# Editing a nanobody against a plant DM2 domain

How can a binder cover greasy side chains that lie among positive charges? That was the problem posed by this site on a DM2 domain-containing protein from flowering plants (Mesangiospermae), where hydrophobic residues sat beside lysines and arginines, which are costly to bury without polar partners. Every effect on binding described here, like every structure, came from computation rather than experiment.

Target: MSSSTTRPKLGPQEGPLLPQSQHHRLQNHLWLDHRAFSKVAPVSPALRKFLGAPESSRTDAVKKIWEYIKLHNLQNPADKREIYCDEKLKTIFNGKDKVGFLEIGKLLSAHFVKTD

Starting nanobody: QVQLVESGGGLVQAGGSLRLSCAASGATSDLNLMTWFRQAPGKEREFVAAVRLFDGDTTYLPSVKGRFTISRDNAKNTVYLQMSSLKPEDTAVYYCGGYGIGGSPSTPYGEYWGQGTQVTVSS

A model of the two together, with the target as the first chain:
Amino acid sequence: MSSSTTRPKLGPQEGPLLPQSQHHRLQNHLWLDHRAFSKVAPVSPALRKFLGAPESSRTDAVKKIWEYIKLHNLQNPADKREIYCDEKLKTIFNGKDKVGFLEIGKLLSAHFVKTD
Amino acid sequence: QVQLVESGGGLVQAGGSLRLSCAASGATSDLNLMTWFRQAPGKEREFVAAVRLFDGDTTYLPSVKGRFTISRDNAKNTVYLQMSSLKPEDTAVYYCGGYGIGGSPSTPYGEYWGQGTQVTVSS
Repeated sequence: MSSSTTRPKLGPQEGPLLPQSQHHRLQNHLWLDHRAFSKVAPVSPALRKFLGAPESSRTDAVKKIWEYIKLHNLQNPADKREIYCDEKLKTIFNGKDKVGFLEIGKLLSAHFVKTD
Repeated sequence: QVQLVESGGGLVQAGGSLRLSCAASGATSDLNLMTWFRQAPGKEREFVAAVRLFDGDTTYLPSVKGRFTISRDNAKNTVYLQMSSLKPEDTAVYYCGGYGIGGSPSTPYGEYWGQGTQVTVSS
């Protein structure tokens, strides 16, 4: 992904989805965990192919990436901080052979397409 | 914006135990991962432990696995590091870290740090 002019950028008006107002004492009845409050946004072609969907929240995308990593046993068993990318993960992680688990959020954020 | 405040550090004899706390406040719904790092004088900051907030999965530095336990209380937005069988080499400033995914233009991706809490293990 070498396009520097199409980085995801959300407009100032995303606030109408008021996740904070749903975090009151009763949030277990409305929202089971904090990930449900992330805004759904269009995703890059590569991430769309990986997820099988044209849109995702950032929270849901991170969850699905981790489900994939665990299903395919991609963590180094001696050090779970290291993820060895298979060919599918390379398509969304800049072709890297290996990534650190702390890098996933940053690498993934590049795949959220600005629509406005 | 997320604020992280550590507490629970102190001086302890080798073989002893301490529990560190990290209280998170602010836009905490954006956090995905909470971590502990440590830094001894003259050394690079070193990963210690992490917990992924959506499923509770934990990861440890191999040298502390079995001695340290990271846990969380989501109702209080607080993460703990229970340290036992402490050794002089565990002496360091311990930092709580938080990693957001970003849910708005003002916080598209966030990495947050506390001020640290000193842990000193005497022989």

Numbering is sequential along each chain, not by an antibody scheme. The nanobody initially used its three binding loops, CDR1 to CDR3, and some framework to contact target helices bearing Arg58, Val62 and Trp66 and target loops bearing Lys80, Phe101 and Leu102. Each variant was made from the running best and compared with it; edits were carried forward only where stated.

1. The first variant put leucine in place of Phe54 in CDR2 and, in CDR3, valine in place of Ile101, leucine in place of Pro108 and phenylalanine in place of Tyr109. Predicted affinity fell sharply. Phe54 had lain against the target's Val62, Lys63 and Trp66, so losing its ring may have mattered, but no reliable pose emerged and no single edit could be blamed.

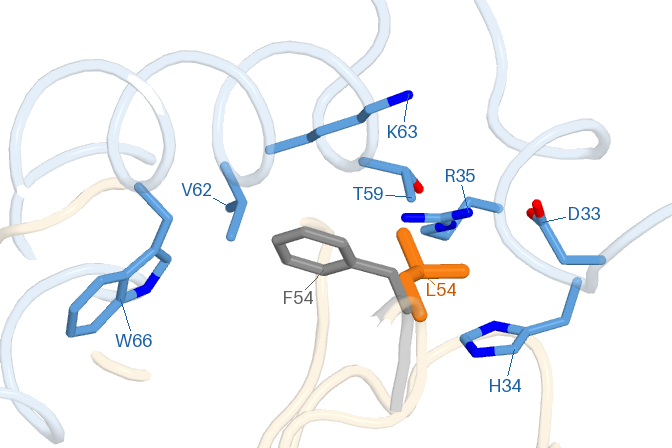
Leucine (new, orange) in place of Phe54 (old, gray), overlaid on the earlier pose, with target Val62, Lys63 and Trp66 (blue). In every panel, a dashed line is a polar contact in that particular model; the discussion ignores those that don't recur across predictions.

2. Valine in place of Ile101, alone, left computed binding essentially unchanged. Although the pose differed, the shorter branched side chain still met the target's Arg58 and Val62, suggesting that the extra carbon was dispensable.

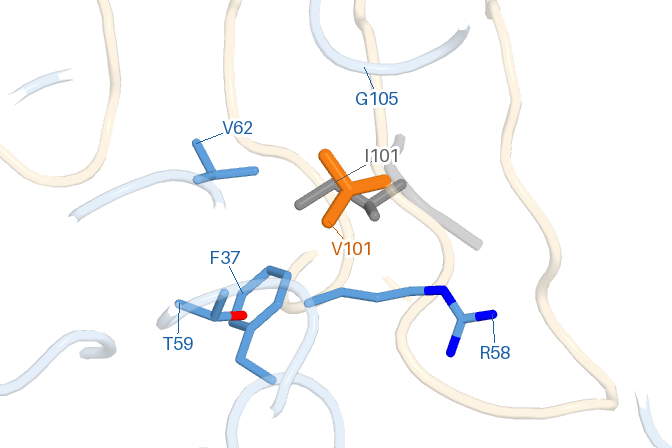
Valine in place of Ile101, with target Arg58 and Val62.

3. With leucine in place of Ser29 in CDR1, the modelled interface deteriorated badly. Ser29 had made a backbone hydrogen bond to the target's His34. Leucine could in principle do likewise, so that contact did not explain why the variant lacked a dependable pose.

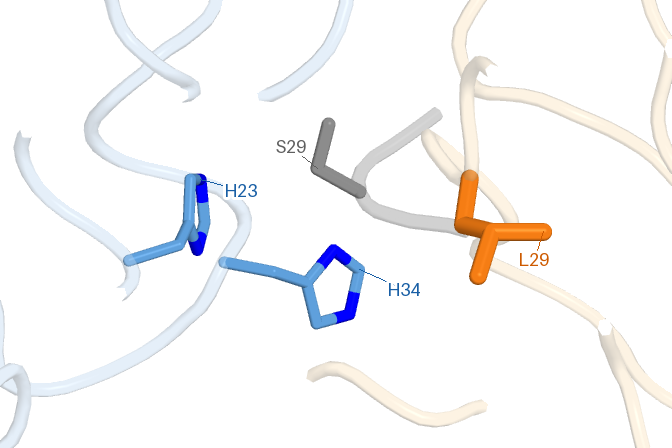
Leucine in place of Ser29, overlaid on the earlier pose, with target His23 and His34.

4. Leucine in place of Pro105 in CDR3 made little difference to predicted affinity. The pose moved, but neither residue touched the target consistently.

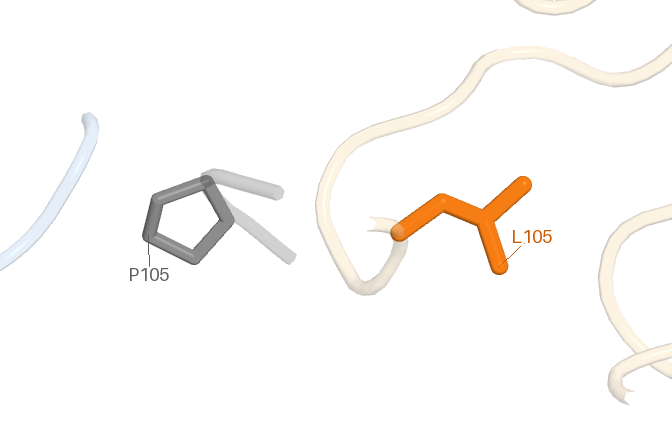
Leucine in place of Pro105, with no target residue near enough to draw.

5. Tyrosine in place of Leu33 in CDR1 made the modelled interaction stronger, and this variant became the running best. Leucine had contacted the target's Phe101; tyrosine reached Leu102 as well, and in the adjusted pose so did the binder's Thr35. The broad ring probably covered this hydrophobic pair more fully.

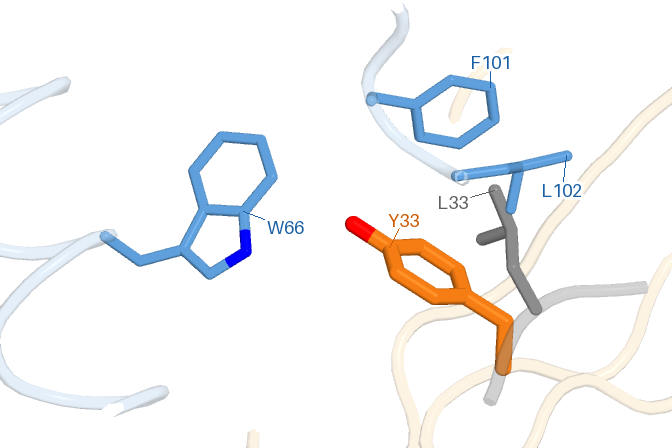
Tyrosine in place of Leu33, with target Trp66, Phe101 and Leu102.

6. This variant combined leucine in place of Ala27 in CDR1 with serine in place of Gly102, glutamate in place of Gly103 and tyrosine in place of Ser104 in CDR3. Computed binding went down steeply. Gly102's backbone hydrogen bond to the target's Arg58 disappeared, as did the contact between binder Thr35 and target Leu102. Little replaced them: Ser102 and Tyr104 only grazed the target, while Leu27 and Glu103 found no lasting partner.

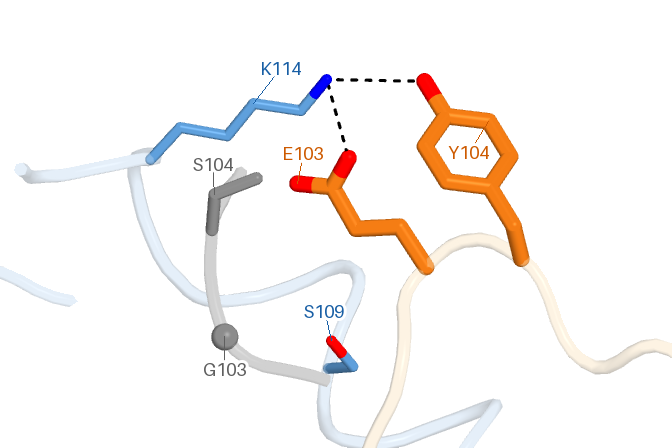
Glutamate in place of Gly103 and tyrosine in place of Ser104, with target Ser109 and Lys114.

7. With glutamate in place of Asn32 in CDR1 and serine in place of Thr58 in CDR2, predicted affinity rose, and both edits were kept. Asn32 had only brushed the target's Val62, whereas the longer glutamate rested against it and hydrogen-bonded to target Trp66, whose ring NH can donate to a carboxylate. Ser58 preserved a backbone hydrogen bond to target Lys80. The binder's Tyr33 also reached Trp66 and its Ile101 reached target Thr59, though some other packing was lost. Glu32 seemed the likelier contributor, but neither edit was tested alone.

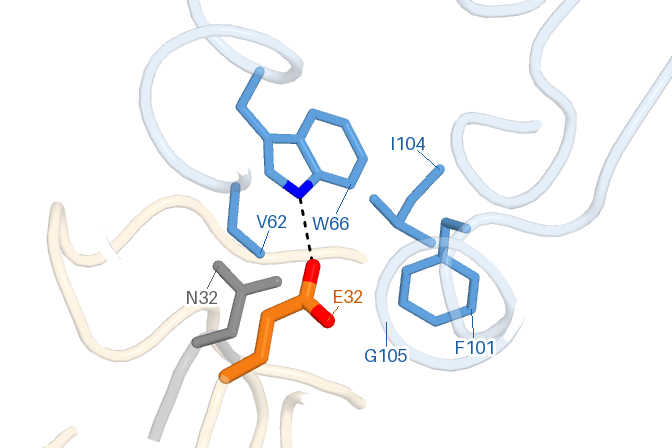
Glutamate in place of Asn32, with target Val62 and Trp66.

8. Leucine in place of Ser29, together with aspartate in place of Phe54, was computed to be strongly unfavorable. Leu29 gained packing and a backbone hydrogen bond with the target's His34. Asp54, however, scarcely reached target Lys63 and no longer met Trp66; a small carboxylate was probably a poor substitute for an aromatic face.

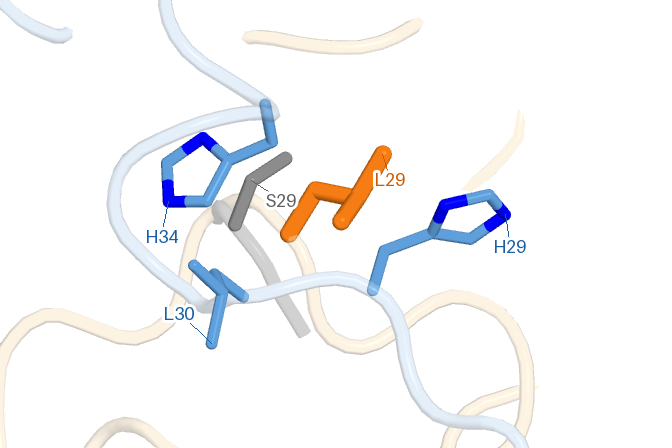
Leucine in place of Ser29, with target His29, Leu30 and His34.

9. Edits across the three loops put serine in place of Asp30, isoleucine in place of Arg52, aspartate in place of Gly102 and alanine in place of Tyr109. The modelled interaction became much weaker. Ser30 and Ile52 retained their predecessors' packing, but Ala109 hardly touched target Lys106, and the binder's Glu32 lost its bond to target Trp66. New hydrogen bonds, including one from Asp102 to target Ser109, evidently did not compensate.

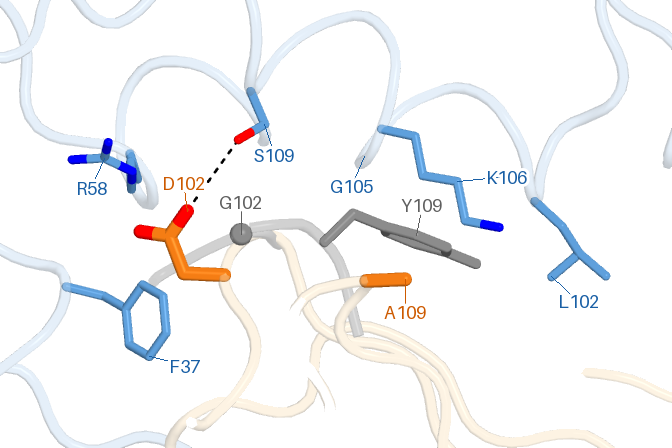
Alanine in place of Tyr109 and aspartate in place of Gly102, with target Arg58, Lys106 and Ser109.

10. Glycine in place of Thr59 in CDR2 sent computed binding far down. Threonine's packing against the target's Lys80 vanished, along with the backbone hydrogen bond from binder Ser58 to that lysine. Flexible glycine may have loosened this whole stretch.

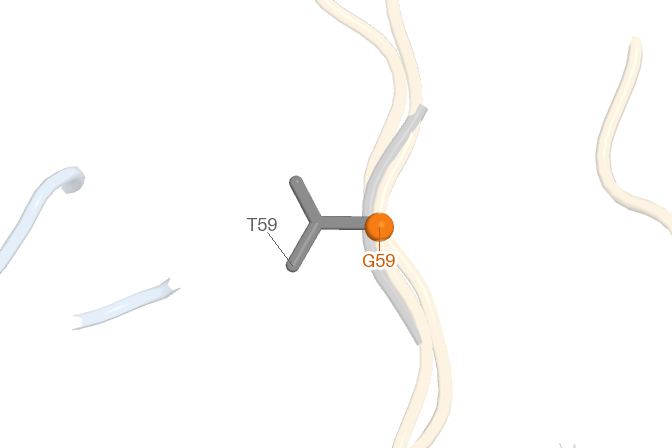
Glycine in place of the binder's Thr59, with no target residue within drawing range.

11. The next variant had glutamine in place of Asp30, arginine in place of Glu32, glutamine in place of Ser104 and isoleucine in place of Thr107. Predicted affinity fell greatly, and no trustworthy pose remained. Arginine could not accept Glu32's hydrogen bond from target Trp66 and added positive charge near a basic surface, a plausible cause that was not isolated.

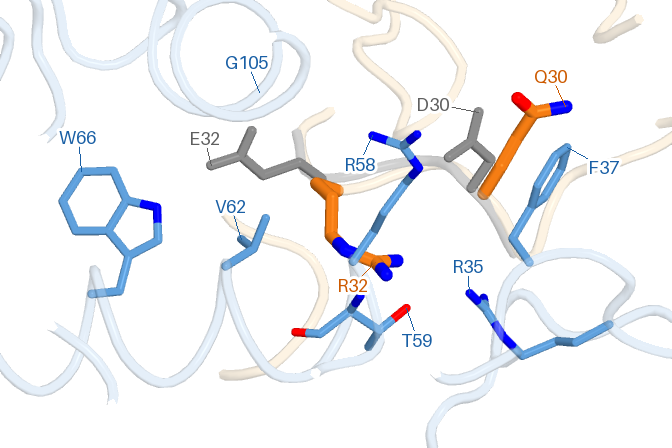
Arginine in place of Glu32 and glutamine in place of Asp30, overlaid on the earlier pose, with target Phe37, Val62 and Trp66.

12. With asparagine in place of Thr35 in CDR1 and arginine in place of Tyr99 in CDR3, the modelled interface deteriorated severely. Both original residues had leaned on the target's Leu102, which presumably suited an amide and a charge poorly. The variant could not be placed with confidence.

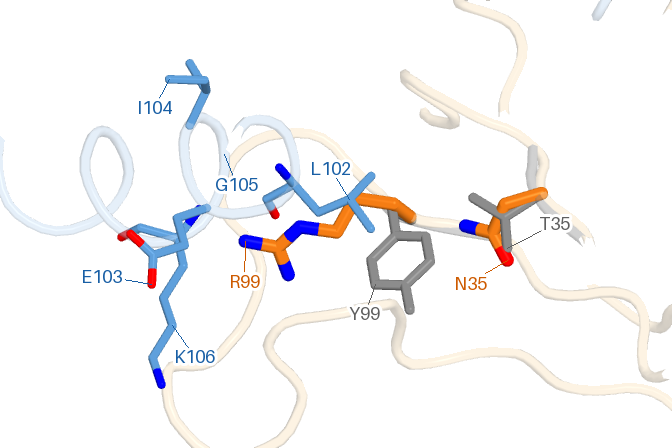
Arginine in place of Tyr99 and asparagine in place of Thr35, overlaid on the earlier pose, with target Leu102 and Lys106.

13. Alanine in place of Gly102 was computed to be highly unfavorable. Both residues merely skimmed the target's Arg58, but the pose moved, and target Trp66 lost its hydrogen bond with binder Glu32 and its packing with binder Tyr33. CDR3 may have needed a backbone shape that favors glycine, consistent with the serine and aspartate variants here.

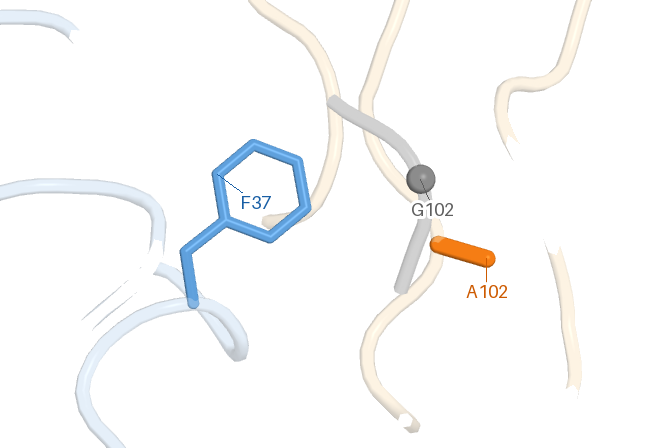
Alanine in place of Gly102, with target Phe37.

14. This variant put valine in place of Leu53, phenylalanine in place of Tyr99, glutamate in place of Gly103 and leucine in place of Tyr109. Computed binding went up, and all four entered the running best. Gly103 had offered just a backbone hydrogen bond to target Arg58. Glu103 lay against the target's Lys39 and Arg58, a good match for its negative charge, and hydrogen-bonded to target Thr59 and the backbone of Arg58 and Thr59. Phe99 stayed on target Leu102, Leu109 met target Ser109 instead of Lys106, and Val53 lost contact with target Trp31. Glu103 had found no partner in variant 6, so its value apparently depended on its surroundings.

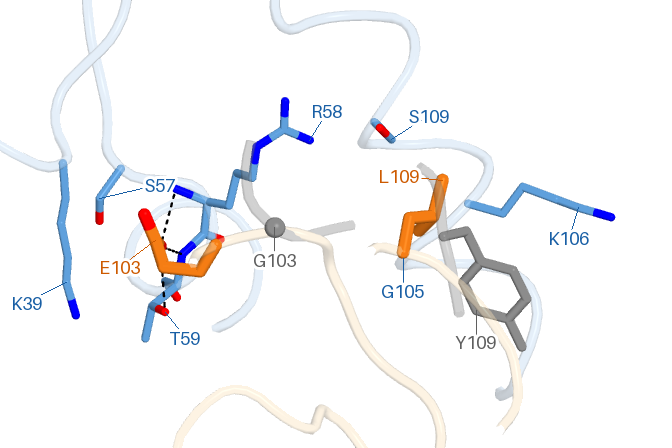
Glutamate in place of Gly103 and leucine in place of Tyr109, with target Lys39, Arg58, Thr59 and Ser109.

15. Valine in place of Glu32, lysine in place of Ala50, leucine in place of Arg52 and serine in place of Leu109 together made the modelled interaction far weaker, leaving no credible pose. Valine could not reproduce Glu32's hydrogen bonds to target Trp66 and the backbone of target Gly105. Lysine may also have crowded target Phe101, where the small alanine had fitted.

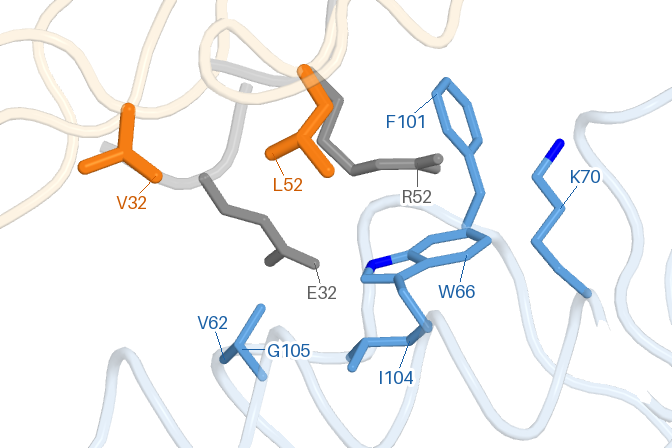
Valine in place of Glu32 and leucine in place of Arg52, overlaid on the earlier pose, with target Val62, Trp66 and Lys70.

16. With arginine in place of Glu103, predicted affinity fell. The side chain left the target's Lys39, Arg58 and Thr59 for its Phe37, as might be expected from like charges repelling and hydrogen-bond acceptors being removed.

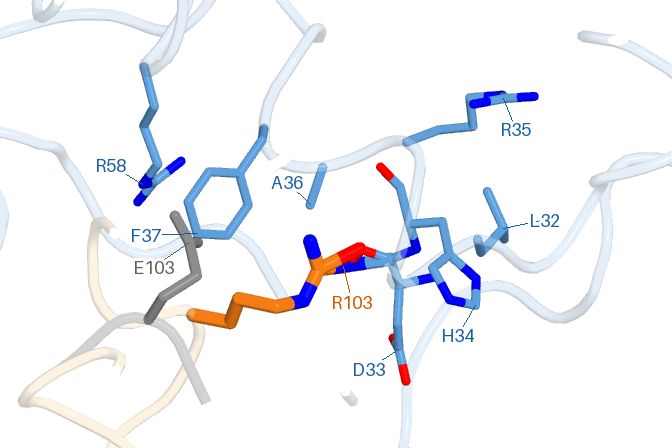
Arginine in place of Glu103, with target Phe37 and Arg58.

17. Glycine in place of Glu103 made computed binding go down. Only a glancing contact with target Arg58 remained, and binder Ile101 slipped off target Thr59. Because glycine added no positive charge, this reversal suggested that the glutamate itself had contributed.

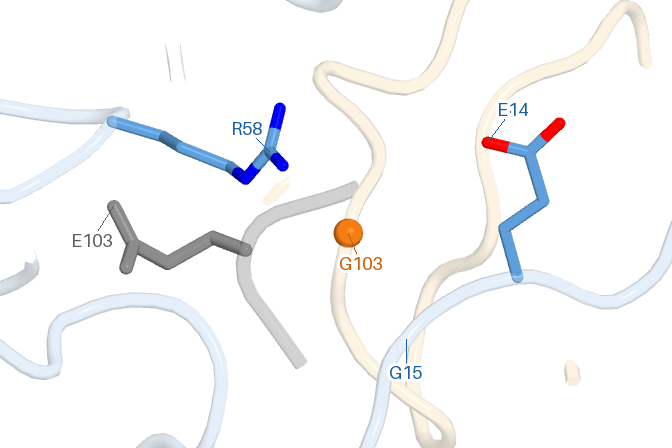
Glycine in place of Glu103, with target Glu14, Gly15 and Arg58.

The overall best was variant 14, with a confidently modelled interface and predicted affinity far above the start. Its retained edits were Glu32, Tyr33, Val53, Ser58, Phe99, Glu103 and Leu109.

Final nanobody: QVQLVESGGGLVQAGGSLRLSCAASGATSDLEYMTWFRQAPGKEREFVAAVRVFDGDSTYLPSVKGRFTISRDNAKNTVYLQMSSLKPEDTAVYYCGGFGIGESPSTPLGEYWGQGTQVTVSS

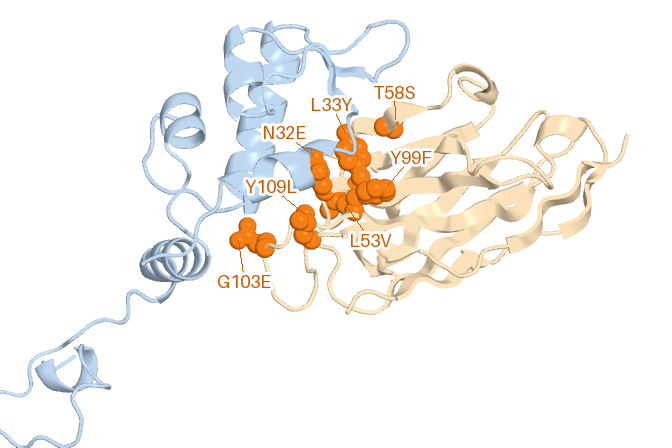
The final complex, with the target pale blue, the binder pale orange and side chains differing from the start as orange spheres.

The predictions favored aromatic coverage of the hydrophobic patch: binder Tyr33 across target Trp66, Phe101 and Leu102, binder Phe54 on target Lys63 and Trp66, and a ring at binder position 99 on Leu102, supported by the binder's Thr35, Phe37, Phe47 and Ala50. Around that patch they favored well-placed acids on the binder: Glu32 bonding to target Trp66, Glu103 beside target Lys39 and Arg58, and the unedited Asp57 paired with target Lys80. They argued against enlarging the binder's Gly102, stripping its Thr59 side chain, or replacing Glu103 with glycine or arginine. Less certainly, because those edits came in groups, they disfavored replacing Glu32 or putting charges at binder positions 50, 54 and 99.